# Fitting a nanobody to a DUF6869 protein

Target, a DUF6869 domain-containing protein from Caulobacteraceae: MQTHHAHSNEEISRSWIAHYVRMGRPSSAAEIKAHDDDPDWWAVRTLMELDRQDPARALDITFLIAKGSDDAWVVENLGAGPLEDLIDGDPTLLDAIALETASNPRLKEALQSVWQGEMSDDTWARLRRIAGS

Starting nanobody: QVQLQESGGGLVQAGGSLRLSCAASGIPLSYYYVAWYRQTPGKQRERIAIIKNDGRIRYVDSVKGRFTISRDDAKNTMYLQMNSLIPEDTAVYYCNLGATAVPGSLSFWGRGTQVTVSS

Modelled complex:
Amino acid sequence: MQTHHAHSNEEISRSWIAHYVRMGRPSSAAEIKAHDDDPDWWAVRTLMELDRQDPARALDITFLIAKGSDDAWVVENLGAGPLEDLIDGDPTLLDAIALETASNPRLKEALQSVWQGEMSDDTWARLRRIAGS
Amino acid sequence: QVQLQESGGGLVQAGGSLRLSCAASGIPLSYYYVAWYRQTPGKQRERIAIIKNDGRIRYVDSVKGRFTISRDDAKNTMYLQMNSLIPEDTAVYYCNLGATAVPGSLSFWGRGTQVTVSS
């Protein structure tokens, strides 16, 4: 198994998608434990690390994920997971996101799954305008 | 089997404090997203606090600075310390585990604990 930081953006995005397509929404302890052992879990962990360490790269990977899948669970997790974390960490990333949504409709859809949480009302209003809400 | 049990709710005057507990059995909390939700009559449950699986903590703005989510791995229990309570905090409070960041991504919920804040 290669190290997480040796992987290309495309490899990370494909394995991230594969993880969520395979695992689905768990409803039992056995399904929860299967998430721990999933062979693609490393991509989820890698993107979580990148959103702290290299937000620009993490954002590029989220664009690839959105272009690579129309699976509703993938799109929902993209929004609620890495997109939310990235926007909360640096609201100026909404500038690049807004530009990308013009050619990436699943990215726009994923924004519907972002939780405002502690985002300022100004940031939230910008996000909602980009998502078309 | 996985069980979550909330406790610590009750009636409290505005400005007061309560500490909610959620004891988990059948699964270690430390590997998962752990969250508190609340529900008022006629509304959907809303997530108000979360500890993500990488340790990040987030709150909804209406409780940030007043509520503190925490976890005690030795007791496999999560907590919600609720300070400076206002009548708008009146709700049934639920704990939930998440396999992902998606709200309610695990189907295990407790029965909830009622918090009532009187003016």

The site is largely helical. The binder's CDR2 faces the target's Met48, Arg52 and acidic Asp51, Glu84, Asp85 and Asp88, and joins the framework against Trp115 to Glu118. CDR3 lies along the target's Trp73 to Ala80 and reaches Pro26 and Ile32, the latter also touched by CDR1. Residues are numbered sequentially along each chain, without an antibody scheme.

Every structure and effect here comes from computing the interface, and none is measured.

## 1. Positions 104 and 106, CDR3

Does p.Gly104Ala/p.Leu106Glu do anything to predicted binding? Yes, it weakens it greatly.

The binder's Gly104 grazes the target's Arg25, and its Leu106 rests on the target's Pro26 and Ile32. Neither replacement holds a steady contact, the binder shifts, and contacts with the target's Glu118 are lost. A charge probably suits that nonpolar patch poorly, though the alanine may also contribute.

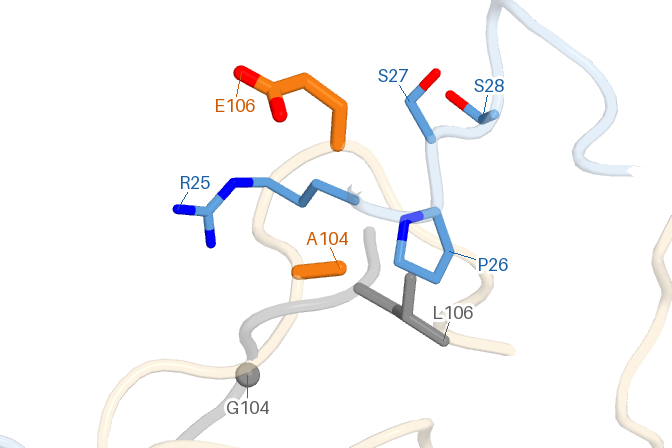
p.Gly104Ala/p.Leu106Glu near the target's Arg25 to Ser28, with the old binder laid onto the new pose, old side chains gray, new ones orange and target residues blue. Throughout, dashed lines are the polar contacts of just the one model drawn; the text goes by what most predictions agree on, which may be fewer bonds.

## 2. Positions 58 and 102, CDR2 and CDR3

Is p.Arg58Tyr/p.Val102His an upgrade? No, it is predicted to be a steep downgrade.

The binder's Arg58 forms a salt bridge with the target's Asp88, while its Val102 nestles against the target's Trp73, Glu76 and Asn77. The candidate has no reliable placement. Tyrosine removes the charge and histidine is larger and more polar than valine, so either could be responsible.

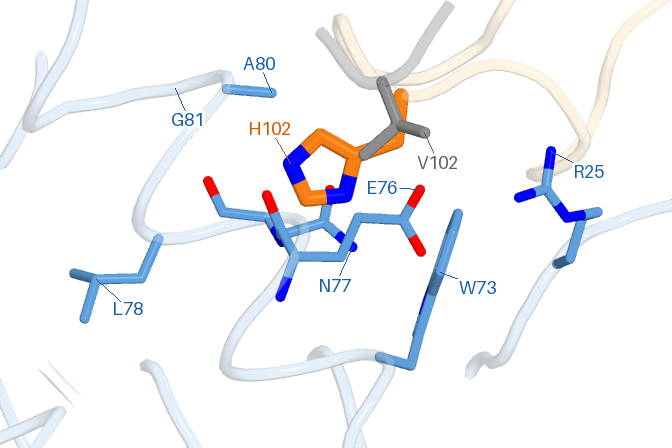
p.Val102His, laid onto the earlier pose, beside the target's Trp73, Glu76 and Asn77.

## 3. Position 102, CDR3

Can we say that p.Val102Gly outperforms the best design so far? No, its predicted binding falls far short.

Glycine removes the side chain that meets the target's Trp73, Glu76 and Asn77, and the binder again cannot be placed with confidence. This lone swap suggests that valine anchors CDR3, by filling space, restraining the loop, or both.

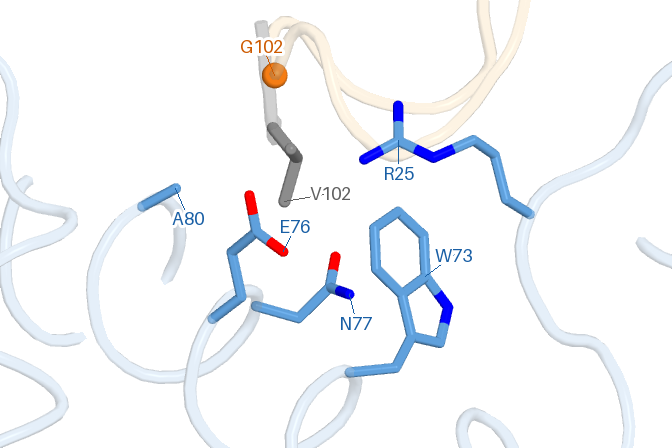
p.Val102Gly, laid onto the earlier pose, beside the target's Trp73, Glu76, Asn77 and Ala80.

## 4. Position 58, CDR2

Is p.Arg58Lys harmful or helpful to the modelled complex? Helpful, and it becomes the best design so far.

Like arginine, the binder's Lys58 pairs with the target's Asp88 and lies against Trp115. It gives up packing on the target's Glu118 but adds a salt bridge to Glu84. The slimmer tip may fit between the acids more easily. Elsewhere, the binder's Phe108 meets the target's Ala29.

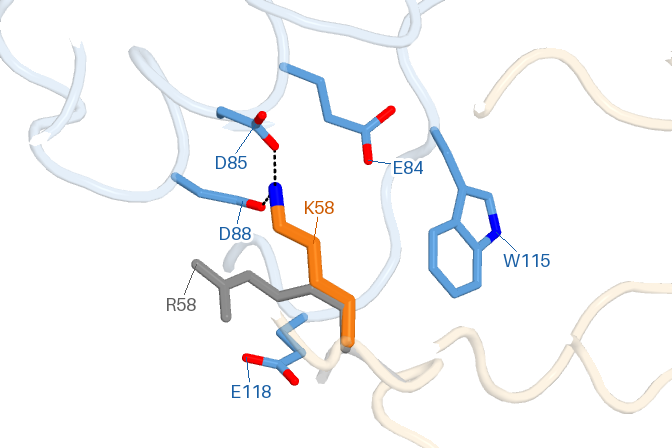
p.Arg58Lys among the target's Glu84, Asp88, Trp115 and Glu118.

## 5. Positions 53 and 99, CDR2 and CDR3

Does p.Asn53Ser/p.Ala99Thr change predicted binding at all? Yes, it weakens it sharply.

The binder's Asn53 sits against the target's Met48, and its Ala99 against the target's Ile32. Ser53 and Thr99 only brush their neighbours, and the binder's Lys52 loses its salt bridge to the target's Glu84. Serine may be too short, or branched threonine awkward in the loop; the pair cannot tell us which.

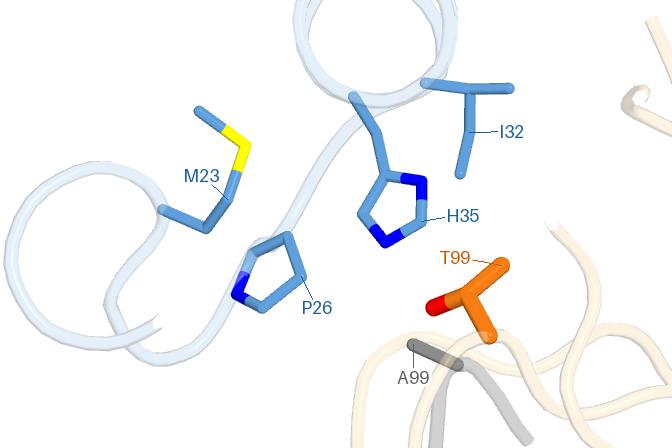
p.Ala99Thr near the target's Pro26, Ile32 and His35.

## 6. Positions 100 and 105, CDR3

Would p.Thr100Asn/p.Ser105His count as an upgrade? No, the prediction is a major downgrade.

The binder's Thr100 touches the target's Met23 and hydrogen-bonds to Asn77, while its Ser105 lies against the target's Trp73. With both replaced, no dependable arrangement emerges. Asparagine could misplace the hydrogen bond, or histidine could crowd the tryptophan.

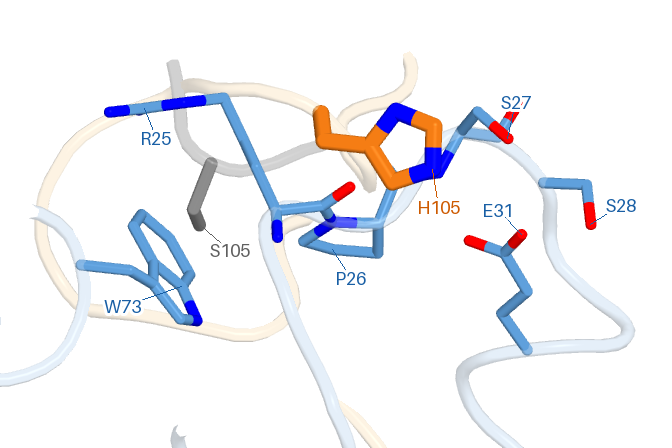
p.Ser105His, laid onto the earlier pose, near the target's Arg25, Pro26 and Trp73.

## 7. Positions 33 and 53, CDR1 and CDR2

Is p.Tyr33Asn/p.Asn53Tyr expected to bind better than the best design so far? No, it is expected to do far worse.

The binder's Tyr33 skims the target's Met48, and its Asn53 presses against it. Exchanging them leaves the binder's position uncertain. Tyr33 may support the binder's own loops, or a ring at 53 may be too bulky, but the contacts do not settle this.

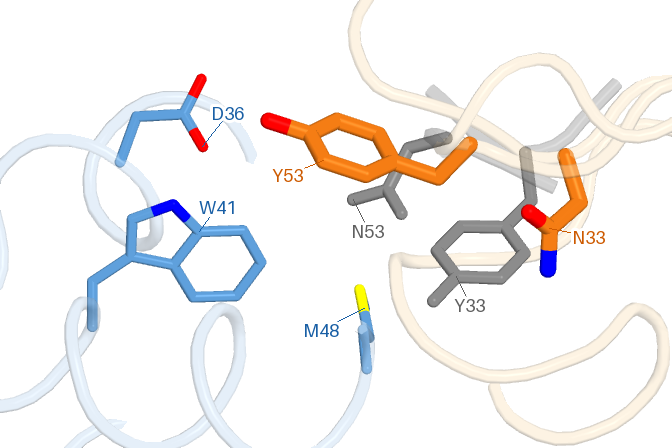
p.Tyr33Asn/p.Asn53Tyr near the target's Asp36, Trp41 and Met48.

## 8. Positions 54 and 99, CDR2 and CDR3

Does p.Asp54Asn/p.Ala99Pro hurt or help the predicted complex? It helps, so both swaps join Lys58 in the best design so far.

The binder's Asp54 forms a salt bridge with the target's Arg52. Asn54 gives that up, packs against the target's Met48 and hydrogen-bonds to Asp85. A neutral amide may sit more comfortably beside the target's acids. The binder's Pro99 keeps alanine's contact with the target's Ile32 and may stiffen CDR3. Neither swap can claim the gain alone.

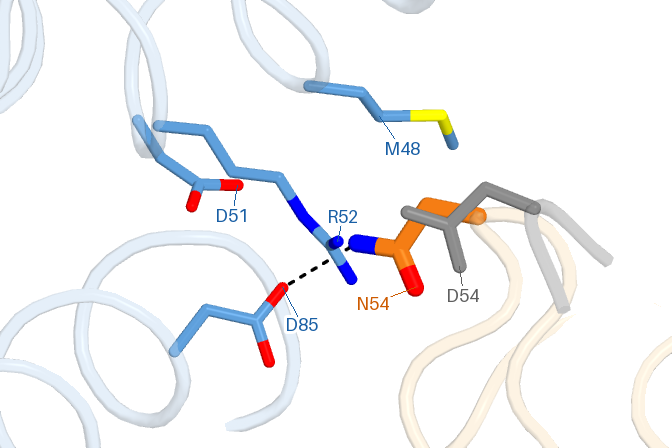
p.Asp54Asn among the target's Met48, Asp51, Arg52 and Asp85.

## 9. Position 53, CDR2

Does p.Asn53Ile have any effect on predicted binding? Yes, it strengthens it, and the swap is carried forward.

By now the binder's Asn53 makes only glancing contact with the target's Trp41 and Met48. Isoleucine packs against both, plausibly because a medium-sized hydrocarbon matches these nonpolar side chains. The binder's Tyr31 and Tyr32 also gain hydrogen bonds to the target's His35 and Lys33, respectively.

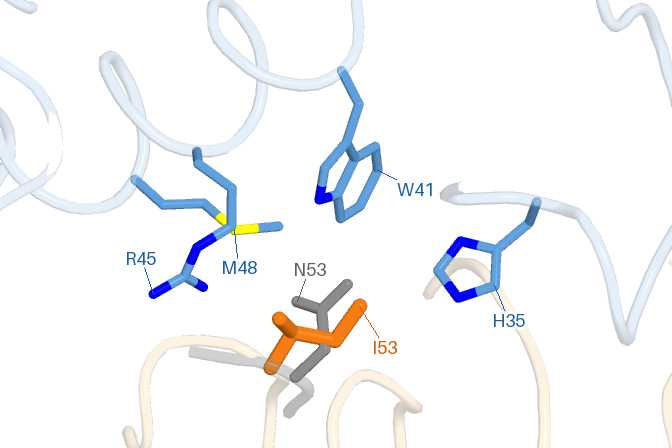
p.Asn53Ile beside the target's Trp41 and Met48.

## 10. Position 32, CDR1

Is p.Tyr32Val a step up? No, it is a predicted step down.

The binder's Tyr32 covers the target's Ile32 and His35 and hydrogen-bonds to the backbone of Lys33. Valine manages only a light touch on the target's Ile32. It seems to lack the necessary reach, and it has no hydroxyl to offer.

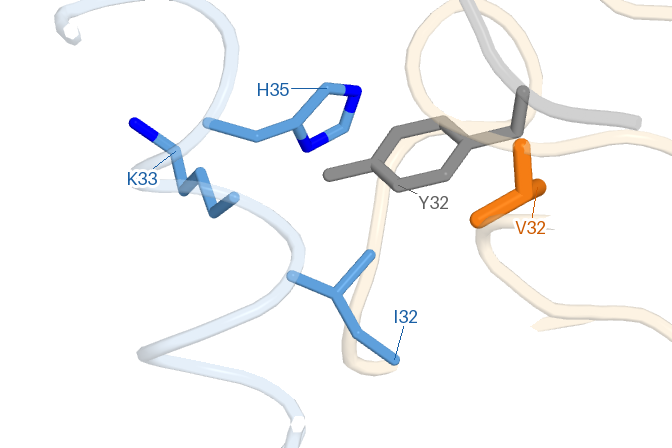
p.Tyr32Val facing the target's Ile32, Lys33 and His35.

## 11. Position 107, CDR3

Is it fair to say that p.Ser107Tyr beats the best design so far? No, predicted binding is on par, and serine stays.

The binder's Ser107 hardly reaches the target's Ile32, whereas tyrosine packs on both it and Pro26. However, the binder's Leu106 leaves Pro26, and its Thr100 and Ser105 leave the target's Trp73. The ring appears to trade existing contacts for new ones.

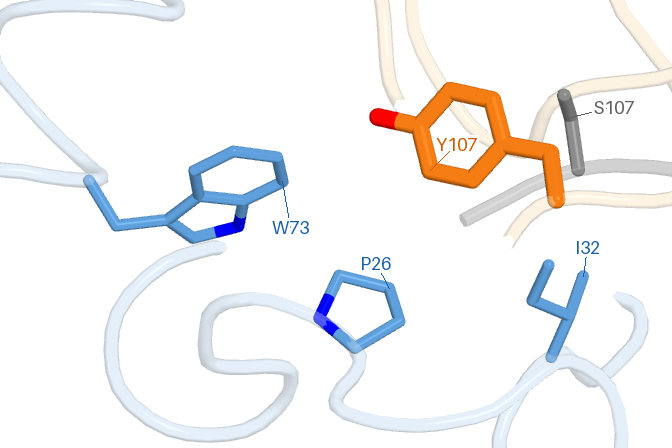
p.Ser107Tyr near the target's Pro26, Ile32 and Trp73.

## 12. Position 50, CDR2

Is p.Ile50Asn harmful or helpful to predicted binding? Harmful.

Either residue at this binder position just grazes the target's Trp115, so direct contacts do not explain the drop. Isoleucine may help shape the binder's own surface: without it, the backbone of the binder's Tyr59 loses a hydrogen bond to the target's Glu118.

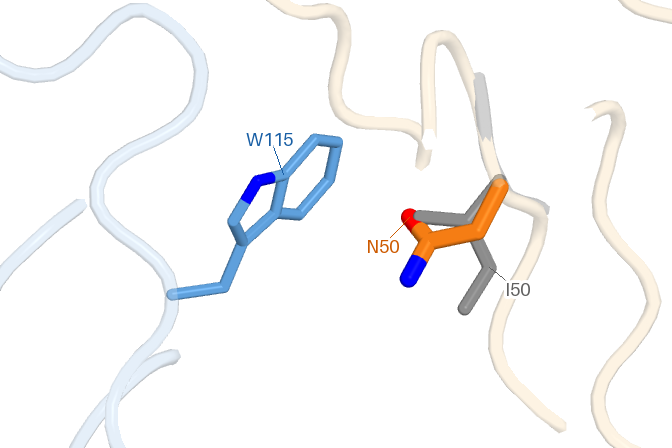
p.Ile50Asn beside the target's Trp115.

## 13. Positions 32 and 105, CDR1 and CDR3

Does p.Tyr32Phe/p.Ser105Ala do anything to expected binding? Yes, it weakens it.

The binder's Phe32 still meets the target's Ile32, but loses tyrosine's packing on His35 and its hydrogen bond to the Lys33 backbone. The binder's Ala105 lies against the target's Trp73, as serine does. Together with the valine result, this hints that tyrosine's hydroxyl matters, although alanine could share the cost.

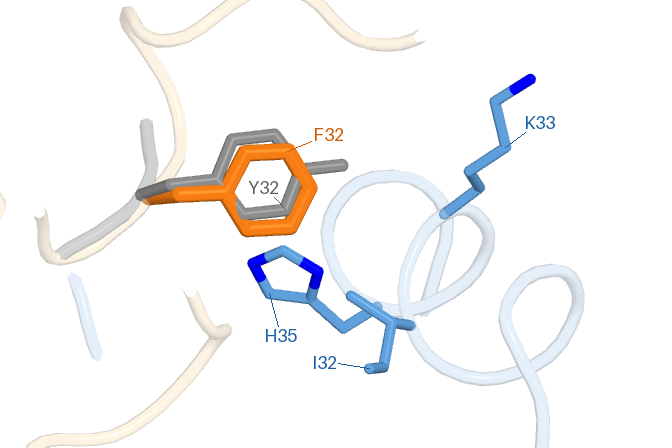
p.Tyr32Phe facing the target's Ile32, Lys33 and His35.

## 14. Positions 54 and 102, CDR2 and CDR3

Is p.Asn54Ser/p.Val102Gly an upgrade? No, the prediction marks it as a downgrade.

The binder's Ser54 keeps asparagine's contacts with the target's Met48 and Asp85, but drops the hydrogen bonds to Asp51 and Arg52. Its Gly102 leaves the target's Trp73 and Asn77 and scarcely meets Glu76. Both may contribute. Glycine alone is very costly in candidate 3; the smaller drop here may reflect better support from the rest of the interface.

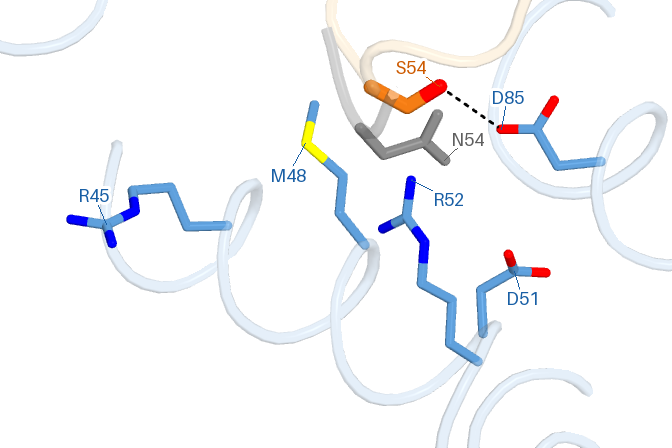
p.Asn54Ser among the target's Met48, Asp51, Arg52 and Asp85.

## 15. Position 106, CDR3

Does p.Leu106Tyr outperform the best design so far? No, the two are predicted to bind about equally, and leucine stays.

At this binder position, both side chains cover the target's Pro26, Ser27, Ser28 and Ile32. The patch seems to accept either large, uncharged residue, with no evident reward for the ring.

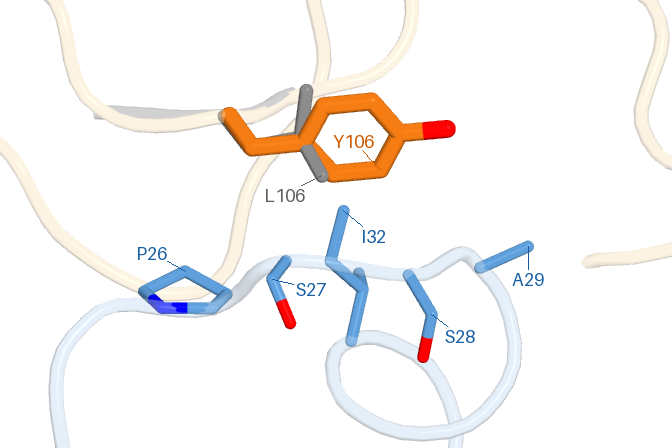
p.Leu106Tyr against the target's Pro26, Ser27, Ser28 and Ile32.

## What this target wants from a binder

The best design overall is candidate 9, carrying p.Asn53Ile/p.Asp54Asn/p.Arg58Lys/p.Ala99Pro. Its modelled interface is confident and its predicted binding far exceeds the starting design's, though real binding remains unknown.

Final nanobody: QVQLQESGGGLVQAGGSLRLSCAASGIPLSYYYVAWYRQTPGKQRERIAIIKINGRIKYVDSVKGRFTISRDDAKNTMYLQMNSLIPEDTAVYYCNLGPTAVPGSLSFWGRGTQVTVSS

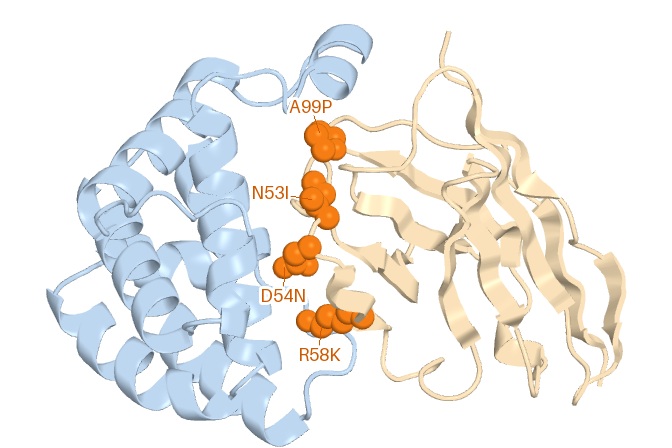
The whole final complex, with the target pale blue, the binder pale orange and side chains that differ from the start as orange spheres.

The predictions favor positive charge facing the target's Glu84, Asp85 and Asp88, supplied by the binder's Lys52 and Lys58, with lysine preferred to arginine at 58. They favor nonpolar Ile53 against the target's Trp41 and Met48, and Tyr32, with its ring and hydroxyl, against the target's Ile32 to His35. The binder's neutral Asn54 and rigid Pro99 are favored as a pair.

In CDR3, the predictions favor compact Val102 against the target's Trp73, Glu76 and Asn77, and a large uncharged residue at 106 over the target's Pro26 and Ile32. Tyrosine at 106 or 107 brings no clear gain.

They argue against glycine at binder position 102, valine at 32 and asparagine at 50. Paired swaps also counsel caution about a negative charge at 106, losing the charge at 58, serine or tyrosine at 53, and larger residues at 100 and 105.